The starting design is an antibody Fv that sits across a helix and a strand of its target, a small bacterial CPxCG-related zinc finger protein.

Target: MNRIDRAFDTRPDLEREWLQDNTWCDACGEADLGMTSPYEYEQDGRIYVEGQCRRCGRQVRSEVKVENAG

Starting design: VH: EVQLVESGGGLVQPGGSLRLSCAASGFTSDKYFVHWVRQAPGKGLEWVASIGSKGKYKSYADSVKGRFTISADTSKNTAYLQMNSLRAEDTAVYYCARNDYDVEGNVINIYAVDYWGQGTLVTVSS VL: DIQMTQSPSSLSASVGDRVTITCRASQSIGNYLAWYQQKPGKAPKLLIYSASSLQSGVPSRFSGSRSGTDFTLTISSLQPEDFATYYCQQSYSLFVLTFGQGTKVEIK

Predicted complex (target, then binder):
């Protein structure tokens, strides 16, 4: 099994707010429209937060990953 | 070259106040977090506070809530830590640190905290 | 809140030894764990990010690994310049940096 559900609600309020605000919607072609009904899961060691675009209701998904500095 | 420089450390009596500054230079991104991390003599690293770019997102360790305030002046590329009601256990070297982030389509890249200043010493003693 | 339990708190080793330092997260943090090296009077230096990725300019004798919530920093053959204190730091939280308590590596 390569997907593991995570408890998004265990993140601090500020982090949940930030993750819901910092989004990309392919359907709208626009950043930072935000998402509703977020849920979090891990797949192959990567973290995803997924929900519905606040403007169009289409599904949006963010991959949150750490890279080196630069 | 990118650089972070702390200033404002010194000797202060219990109950006193100090303001630390973290001046950034050479950075080009407007998407970042600044952190204050302290280290008491002979002890480990302890996170104190963080602020996101543009100042909206601020967080504090429980040990400093209500006493310390983090802020930023983006026109000066400088973050601040206002420390009030200082206690002996606040004695430490205070580092500022920074990581950038970006958003590329549906990927949020959080870069590791790799930029650190030299530290500034705060001594709280009678 | 995420807690990082680092062990051992100190160890003594000889040049050439294989050294292993561990951290355990109190909850799943995916691969979002960094390792830092700190020498006296200096700021921490990033060694490993994303659990196992080597930071640019860091010697290949350093490596990191993950098994669930357990993370390991390994120095395959300890060198004189590696005597330092090492910290893990969870990078899952965006606005909270949580460090392990540190591991001091001393010459035997």
């Amino acid at each position: 099994m390569n997907r593991i559900d995570r408890a998004f609600d265990t993140r601090p309020d500020l982090e949940r707010e930030w993750l819901q605000d910092n989004t990309w919607c392919d359907a709208c072609g626009e950043a930072d429209l935000g998402m509703t009904s977020p849920y979090e899961y891990e797949q192959d060691g990567r973290i995803y937060v997924e929900g519905q675009c606040r403007r169009c209701g289409r599904q949006v998904r963010s991959e949150v990953k750490v890279e080196n500095a630069g | 070259e990118v650089q972070l420089v702390e200033s404002g450390g010194g000797l202060v009596q219990p109950g006193g106040s100090l303001r630390l500054s973290c001046a950034a230079s050479g950075f080009t991104s407007d998407k970042y977090f600044v952190h204050w991390v302290r280290q008491a003599p002979g002890k480990g690293l302890e996170w104190v506070a963080s602020i996101g770019s543009k100042g909206k997102y601020k967080s504090y360790a429980d040990s400093v809530k209500g006493r310390f305030t983090i802020s930023a002046d983006t026109s000066k590329n400088t973050a601040y830590l206002q420390m009030n009601s200082l206690r002996a256990e606040d004695t430490a070297v205070y580092y500022c640190a920074r990581n950038d982030y970006d958003v590329e389509g549906n990927v949020i890249n959080i870069y590791a905290v790799d930029y650190w200043g030299q530290g500034t010493l705060v001594t709280v003693s009678s | 809140d995420i807690q990082m339990t680092q062990s051992p708190s100190s160890l003594s080793a000889s040049v050439g030894d294989r050294v292993t330092i561990t951290c355990r997260a109190s909850q799943s943090i995916g691969n979002y764990l960094a390792w830092y090296q700190q020498k006296p009077g200096k700021a921490p230096k990033l060694l490993i990010y994303s659990a196992s990725s080597l930071q640019s300019g860091v010697p290949s004798r350093f490596s990191g690994s993950r098994s669930g919530t357990d993370f390991t920093l390994t120095i395959s053959s300890l060198q004189p310049e590696d005597f330092a204190t090492y910290y893990c730091q969870q990078s899952y939280s965006l606005f909270v940096l949580t460090f392990g308590q540190g591991t001091k590596v001393e010459i035997k």

Binder residues carry H: or L: for the heavy or light chain and are numbered sequentially, not by an antibody scheme; target residues have no prefix. Every structure and binding outcome here is computed, not measured.

CDR-H3 runs alongside the target strand, pairing backbone to backbone with E63, K65 and E67. On the helix, W18 is surrounded by H:F33, H:Y57, H:Y101, H:I108, L:L94 and L:F95, while H:K56 forms salt bridges with E17 and D21. The light chain also reaches R6, R11 and I47.

## Round 1: L:F95E

With L:F95E, predicted affinity falls, and the starting design remains the current lead. The phenylalanine rests against L14, E15 and W18. Glutamate gives up that packing and places a negative charge beside E15, so lost nonpolar contact and charge repulsion probably both contribute.

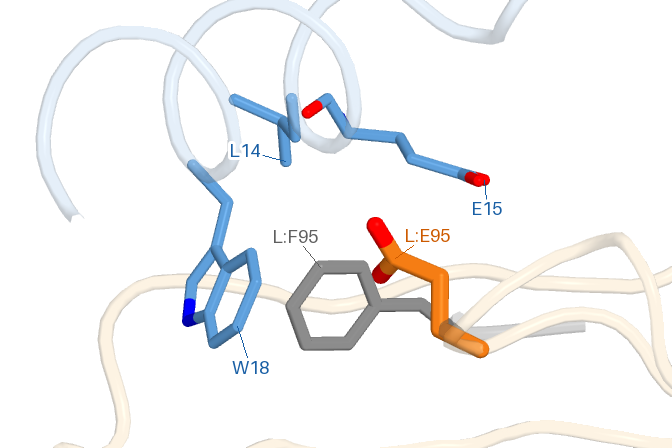
L:F95E beside L14, E15 and W18, with the old side chain in gray, the new one in orange and target residues in blue. These views use one predicted model apiece and draw its polar contacts as dashes; the description keeps to bonds found in a majority of the models.

## Round 2: CDR-H3 and CDR-L3

Together, H:V107N, H:A112H, L:S91M and L:L94N leave predicted affinity about level and are not kept. H:N107 still lies against K65, H:H112 adds contact with N68, and L:M91 meets V66 more fully than serine does. Elsewhere, H:K31 gains polar contacts with N22 and D32, and H:Y101 a hydrogen bond to W18. However, L:N94 retains only W18, losing L19 and the backbone hydrogen bond to E15. Gains and losses may cancel.

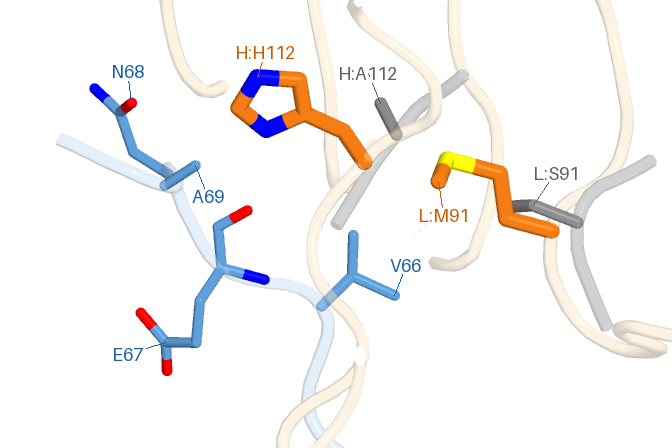
H:A112H and L:S91M near target residues V66 to A69.

## Round 3: L:Y32F

L:Y32F makes the design more likely to bind, by the model, and it becomes the current lead. Removing the hydroxyl ends hydrogen bonds to the backbone of I47 and V64, but the ring stays against I47, K65 and V66 and now lies against V64 too. This largely nonpolar patch may prefer a plain ring, since burying a hydroxyl costs its contact with water. Elsewhere, the salt bridge from L:R66 to E42 disappears, and H:N106 gains a hydrogen bond to the R61 backbone.

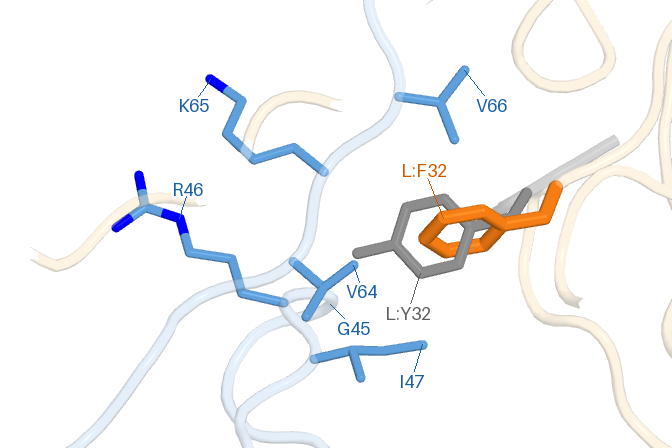
L:Y32F among I47, V64, K65 and V66.

## Round 4: CDR-H3 and CDR-L1

The combination of H:N106Q, H:I110H, H:Y111K and L:S28Y is predicted to be harmful and is dropped. H:Q106 exchanges the R61 hydrogen bond for one to D26, and both it and H:H110 preserve the strand pairing. H:K111 reaches only A69, whereas tyrosine also covers E67 and N68, and L:Y28 loses serine's hydrogen bonds to R6. These losses are plausible causes, though neither is tested alone.

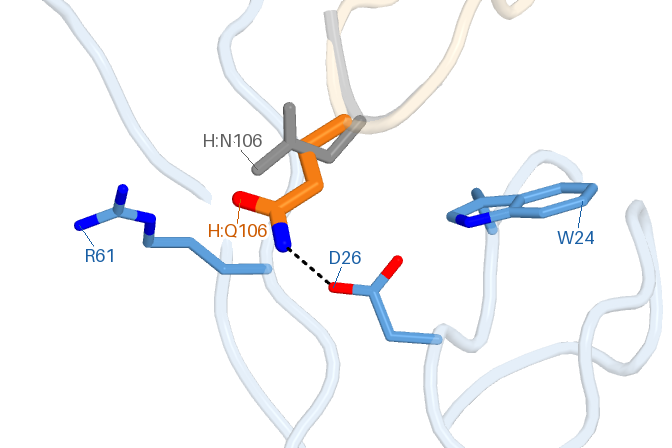
H:N106Q with W24, D26 and R61.

## Round 5: L:S93H

Predicted affinity rises with L:S93H, which joins L:Y32F in the current lead. Serine only grazes E15, whereas the larger histidine ring lies against R11 and P12. Covering this target loop appears to outweigh the contacts lost elsewhere, between H:D114 and A69 and between L:L94 and L19.

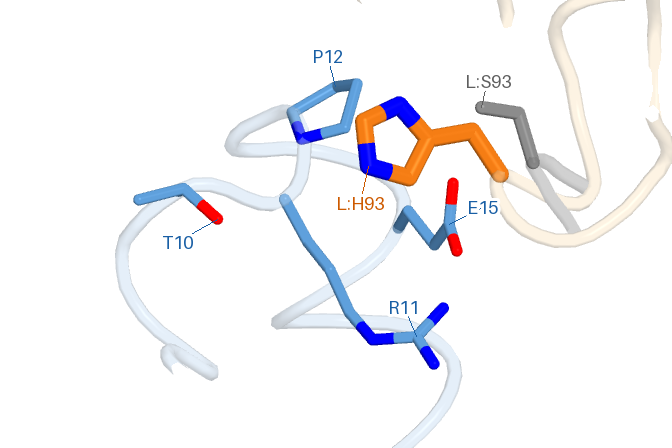
L:S93H near T10, R11, P12 and E15.

## Round 6: Three tyrosines and a serine

H:Y57F, H:Y101F, L:S28R and L:Y92N make the design far less likely to bind, by the model, so the current lead stands. H:F101 keeps its contact with W18, but H:F57 loses the D21 hydrogen bond and its packing against E17 and W18. L:R28 leaves the like-charged R6 for I4. L:N92 still hydrogen-bonds to R6 but no longer reaches R11 or E40. The large drop may reflect damage at both the helix and the arginine patch.

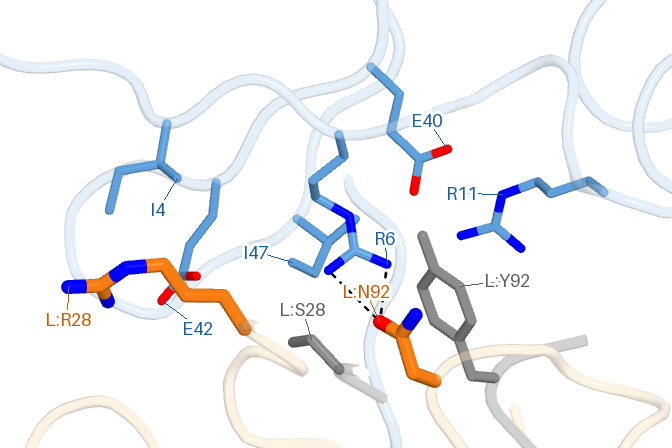
L:Y92N and L:S28R with I4, R6, R11 and E40.

## Round 7: L:G30V

L:G30V is predicted to be harmless but offers no clear gain, and is not kept in this round. Glycine has only a glancing contact with R6, while valine reaches E42 and I47. The added packing alone evidently does not shift the prediction.

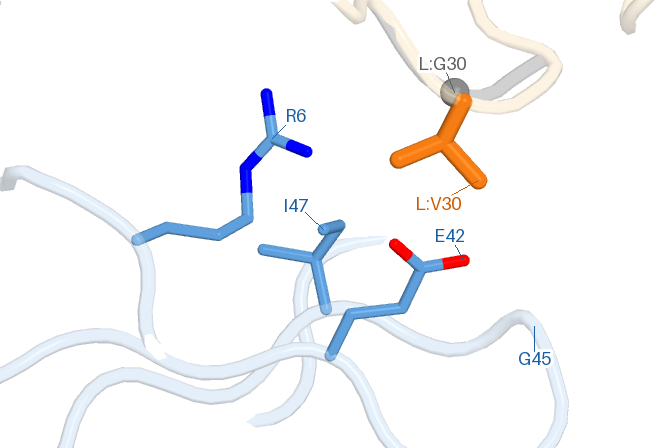
L:G30V with R6, E42, G45 and I47.

## Round 8: H:N109L

Predicted affinity holds steady with H:N109L, leaving the current lead unchanged. Asparagine lies against E67, and leucine meets K65 instead, a residue whose long hydrocarbon stem can accommodate a nonpolar neighbour. This looks like an even exchange, although H:N106 also loses its R61 hydrogen bond.

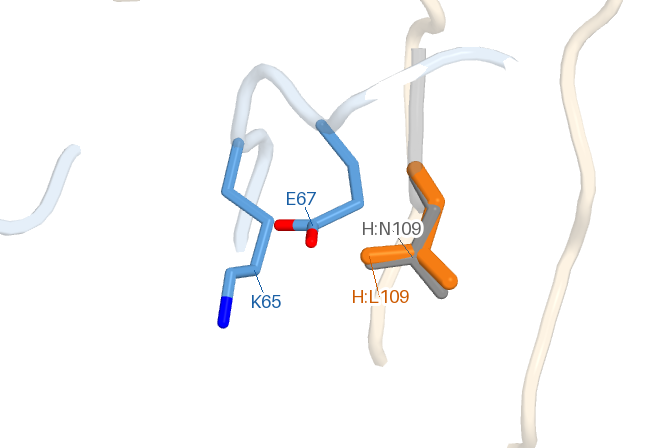
H:N109L beside K65 and E67.

## Round 9: L:Y92L

L:Y92L lowers predicted affinity and is discarded. Tyrosine lies against R6 and R11 and hydrogen-bonds to them and to E40. Leucine, with neither ring nor hydroxyl, contacts only I47. This charged patch seems to favor an aromatic face with a polar tip, which suggests that losing L:Y92 also contributes to the drop in round 6.

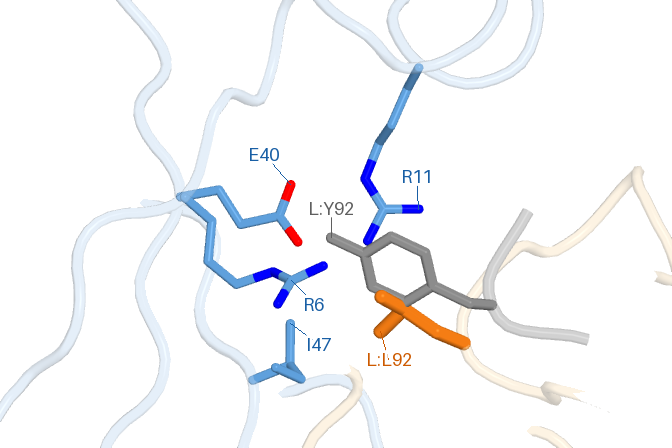
L:Y92L among R6, R11, E40 and I47.

## Round 10: L:S91T

With L:S91T the design is about as likely to bind, by the model, and the current lead stays. Threonine adds a methyl group but, like serine, only brushes V66, so the interface hardly changes.

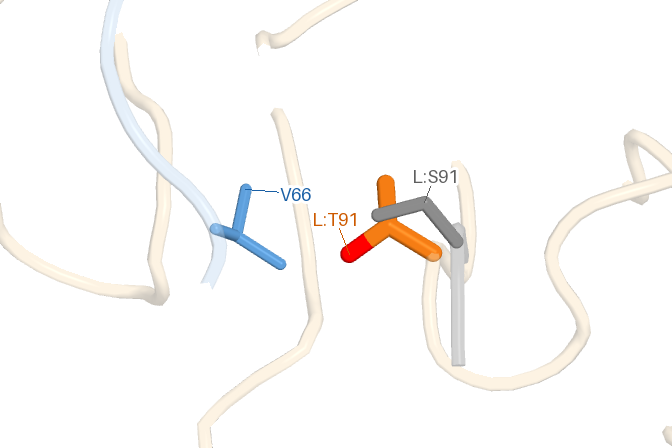
L:S91T next to V66.

## Round 11: H:K58R

H:K58R is predicted to be neutral and is set aside. Both side chains are positive, and both sit at the limit of contact with L14. Neighbouring H:Y57 loses its own L14 contact without apparent cost.

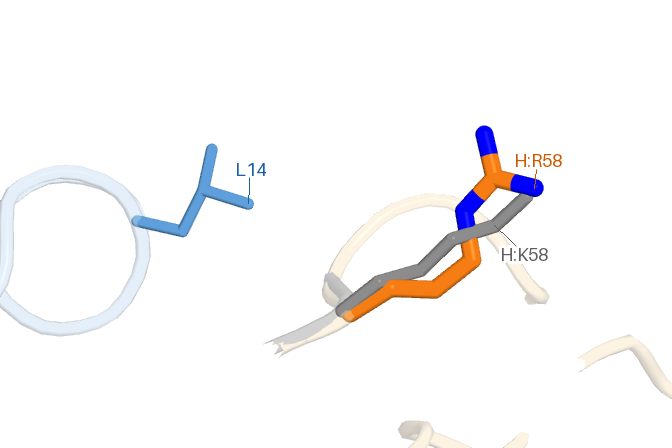
H:K58R near L14.

## Round 12: Larger side chains on both chains

H:V107I, H:I110F, L:S28T and L:L94F together make little difference to predicted affinity and are not carried forward. H:I107 keeps the K65 contact, and L:T28 preserves the hydrogen bonds to R6. H:F110 adds V64 to its W18 contact, although H:I108 loses V64, and L:F94 regains L19. Each substitution conserves the chemistry of its position, which may explain why the extra bulk is tolerated.

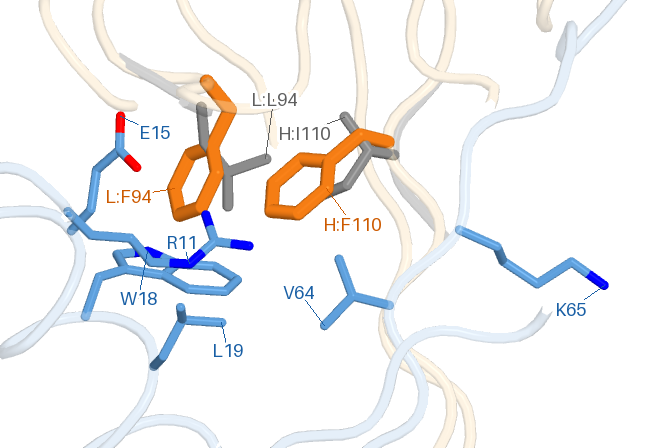
H:I110F and L:L94F around E15, W18, L19 and V64.

## Round 13: CDR-H2, CDR-H3 and CDR-L1

The set H:G52T, H:N109L, H:A112P and L:G30V is predicted to be helpful, and all four enter the current lead. H:T52 just reaches W18, H:L109 spans K65 and E67, and L:V30 fits against E42, G45 and I47. H:P112 loses alanine's backbone hydrogen bond with E67, and H:K56 loses its E17 salt bridge, while L:S50 and L:F95 gain hydrogen bonds with V66 and E15, respectively.

L:G30V and H:N109L are each neutral alone, so the gain presumably comes from the other substitutions or from the combination. Proline may stiffen CDR-H3, but that effect is not isolated.

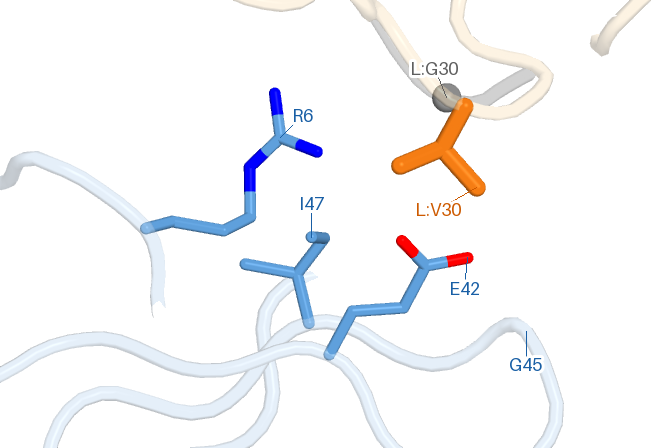
L:G30V beside R6, E42, G45 and I47.

## Round 14: L:V96I

L:V96I leaves predicted affinity much as it is and is not adopted. The longer isoleucine turns a marginal contact with P12 into real packing. Meanwhile L:H93 loses contact with R11 and H:N106 its bond to R61, possibly offsetting the gain.

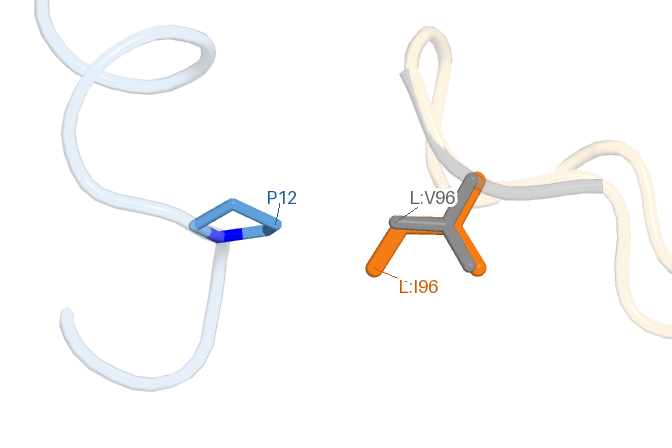
L:V96I next to P12.

## Round 15: CDR-H2 and the light chain

Predicted affinity scarcely moves with H:T52N, L:I29L, L:Y49W and L:S50I, and the current lead is retained. H:N52 has no consistent target contact, and L:L29 stays at the fringe of R6. L:W49 loses tyrosine's hydrogen bond to N68, and L:I50 loses serine's to the V66 backbone, but both now press against V66. Nonpolar contact may be compensating for the lost polar bonds.

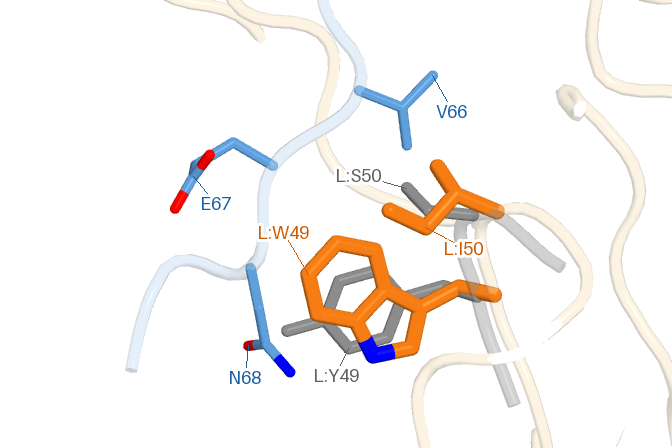
L:Y49W and L:S50I with V66, E67 and N68.

## Round 16: H:V34T

By the model, H:V34T makes binding neither more nor less likely, and it is not kept. Neither valine nor the similarly shaped threonine engages the target. H:V107 loses contact with E63, apparently without consequence.

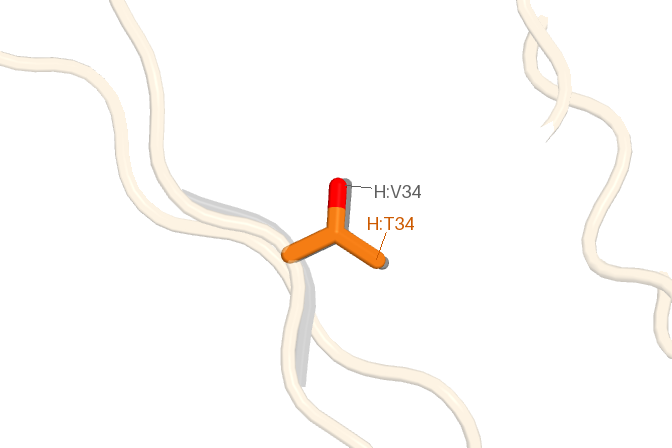
H:V34T, with no target residue close enough to be drawn.

## Round 17: H:T52A

H:T52A is predicted to be harmless, with no gain to displace the current lead. Alanine gives up threonine's faint contact with W18. Among other shifts, H:K56 loses its D21 salt bridge and H:I108 regains S62. Since asparagine is also tolerated here, the improvement in round 13 probably does not depend on threonine specifically.

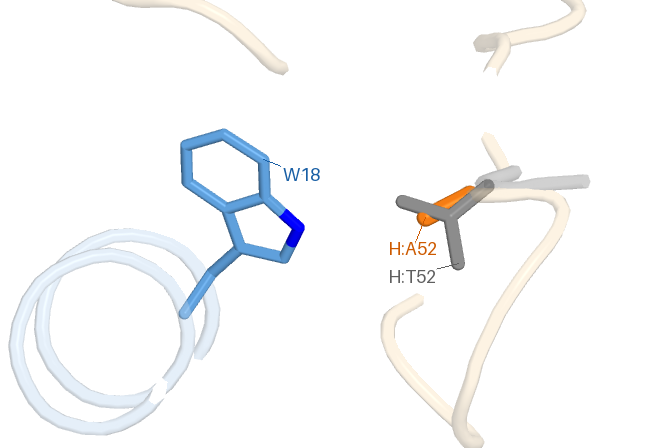
H:T52A near W18.

## The final design

The best design is the lead from round 13, carrying H:G52T, H:N109L, H:A112P, L:G30V, L:Y32F and L:S93H. By the model, it is far more likely to bind than the starting design, and its interface is predicted with confidence.

Final design: VH: EVQLVESGGGLVQPGGSLRLSCAASGFTSDKYFVHWVRQAPGKGLEWVASITSKGKYKSYADSVKGRFTISADTSKNTAYLQMNSLRAEDTAVYYCARNDYDVEGNVILIYPVDYWGQGTLVTVSS VL: DIQMTQSPSSLSASVGDRVTITCRASQSIVNFLAWYQQKPGKAPKLLIYSASSLQSGVPSRFSGSRSGTDFTLTISSLQPEDFATYYCQQSYHLFVLTFGQGTKVEIK

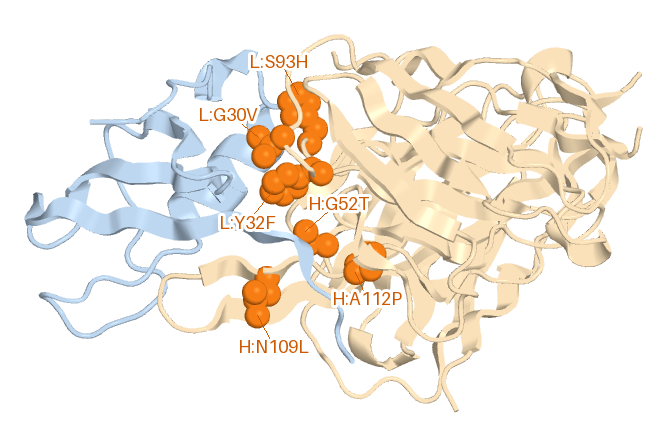
The whole final complex, with the target in pale blue, the binder in pale orange and side chains that differ from the start as orange spheres.

## What this target wants

The predictions favor a binder that pairs with the target strand and encloses W18. H:N106, H:I108 and H:I110 supply backbone hydrogen bonds to E63, K65 and E67, while aromatic and aliphatic side chains, including H:Y57 and L:F95, cover the helix.

The clearest side-chain preferences come from single substitutions in the light chain. Phenylalanine is favored over tyrosine at L:32, against I47, V64 and V66, and over glutamate at L:95. Tyrosine suits L:92, where it can hydrogen-bond with R6, R11 and E40, and histidine suits L:93, against R11 and P12. Grouped substitutions suggest, less firmly, keeping a small hydroxyl side chain at L:28 and tyrosines at H:57 and H:111. H:T52, H:L109, H:P112 and L:V30 are supported only as a set.

The predictions argue against placing a negative charge at L:95 beside E15, or replacing L:Y92 with a side chain that cannot span its polar partners. Conservative changes at marginal positions such as H:58, L:91 and L:96 are expected to do little for affinity.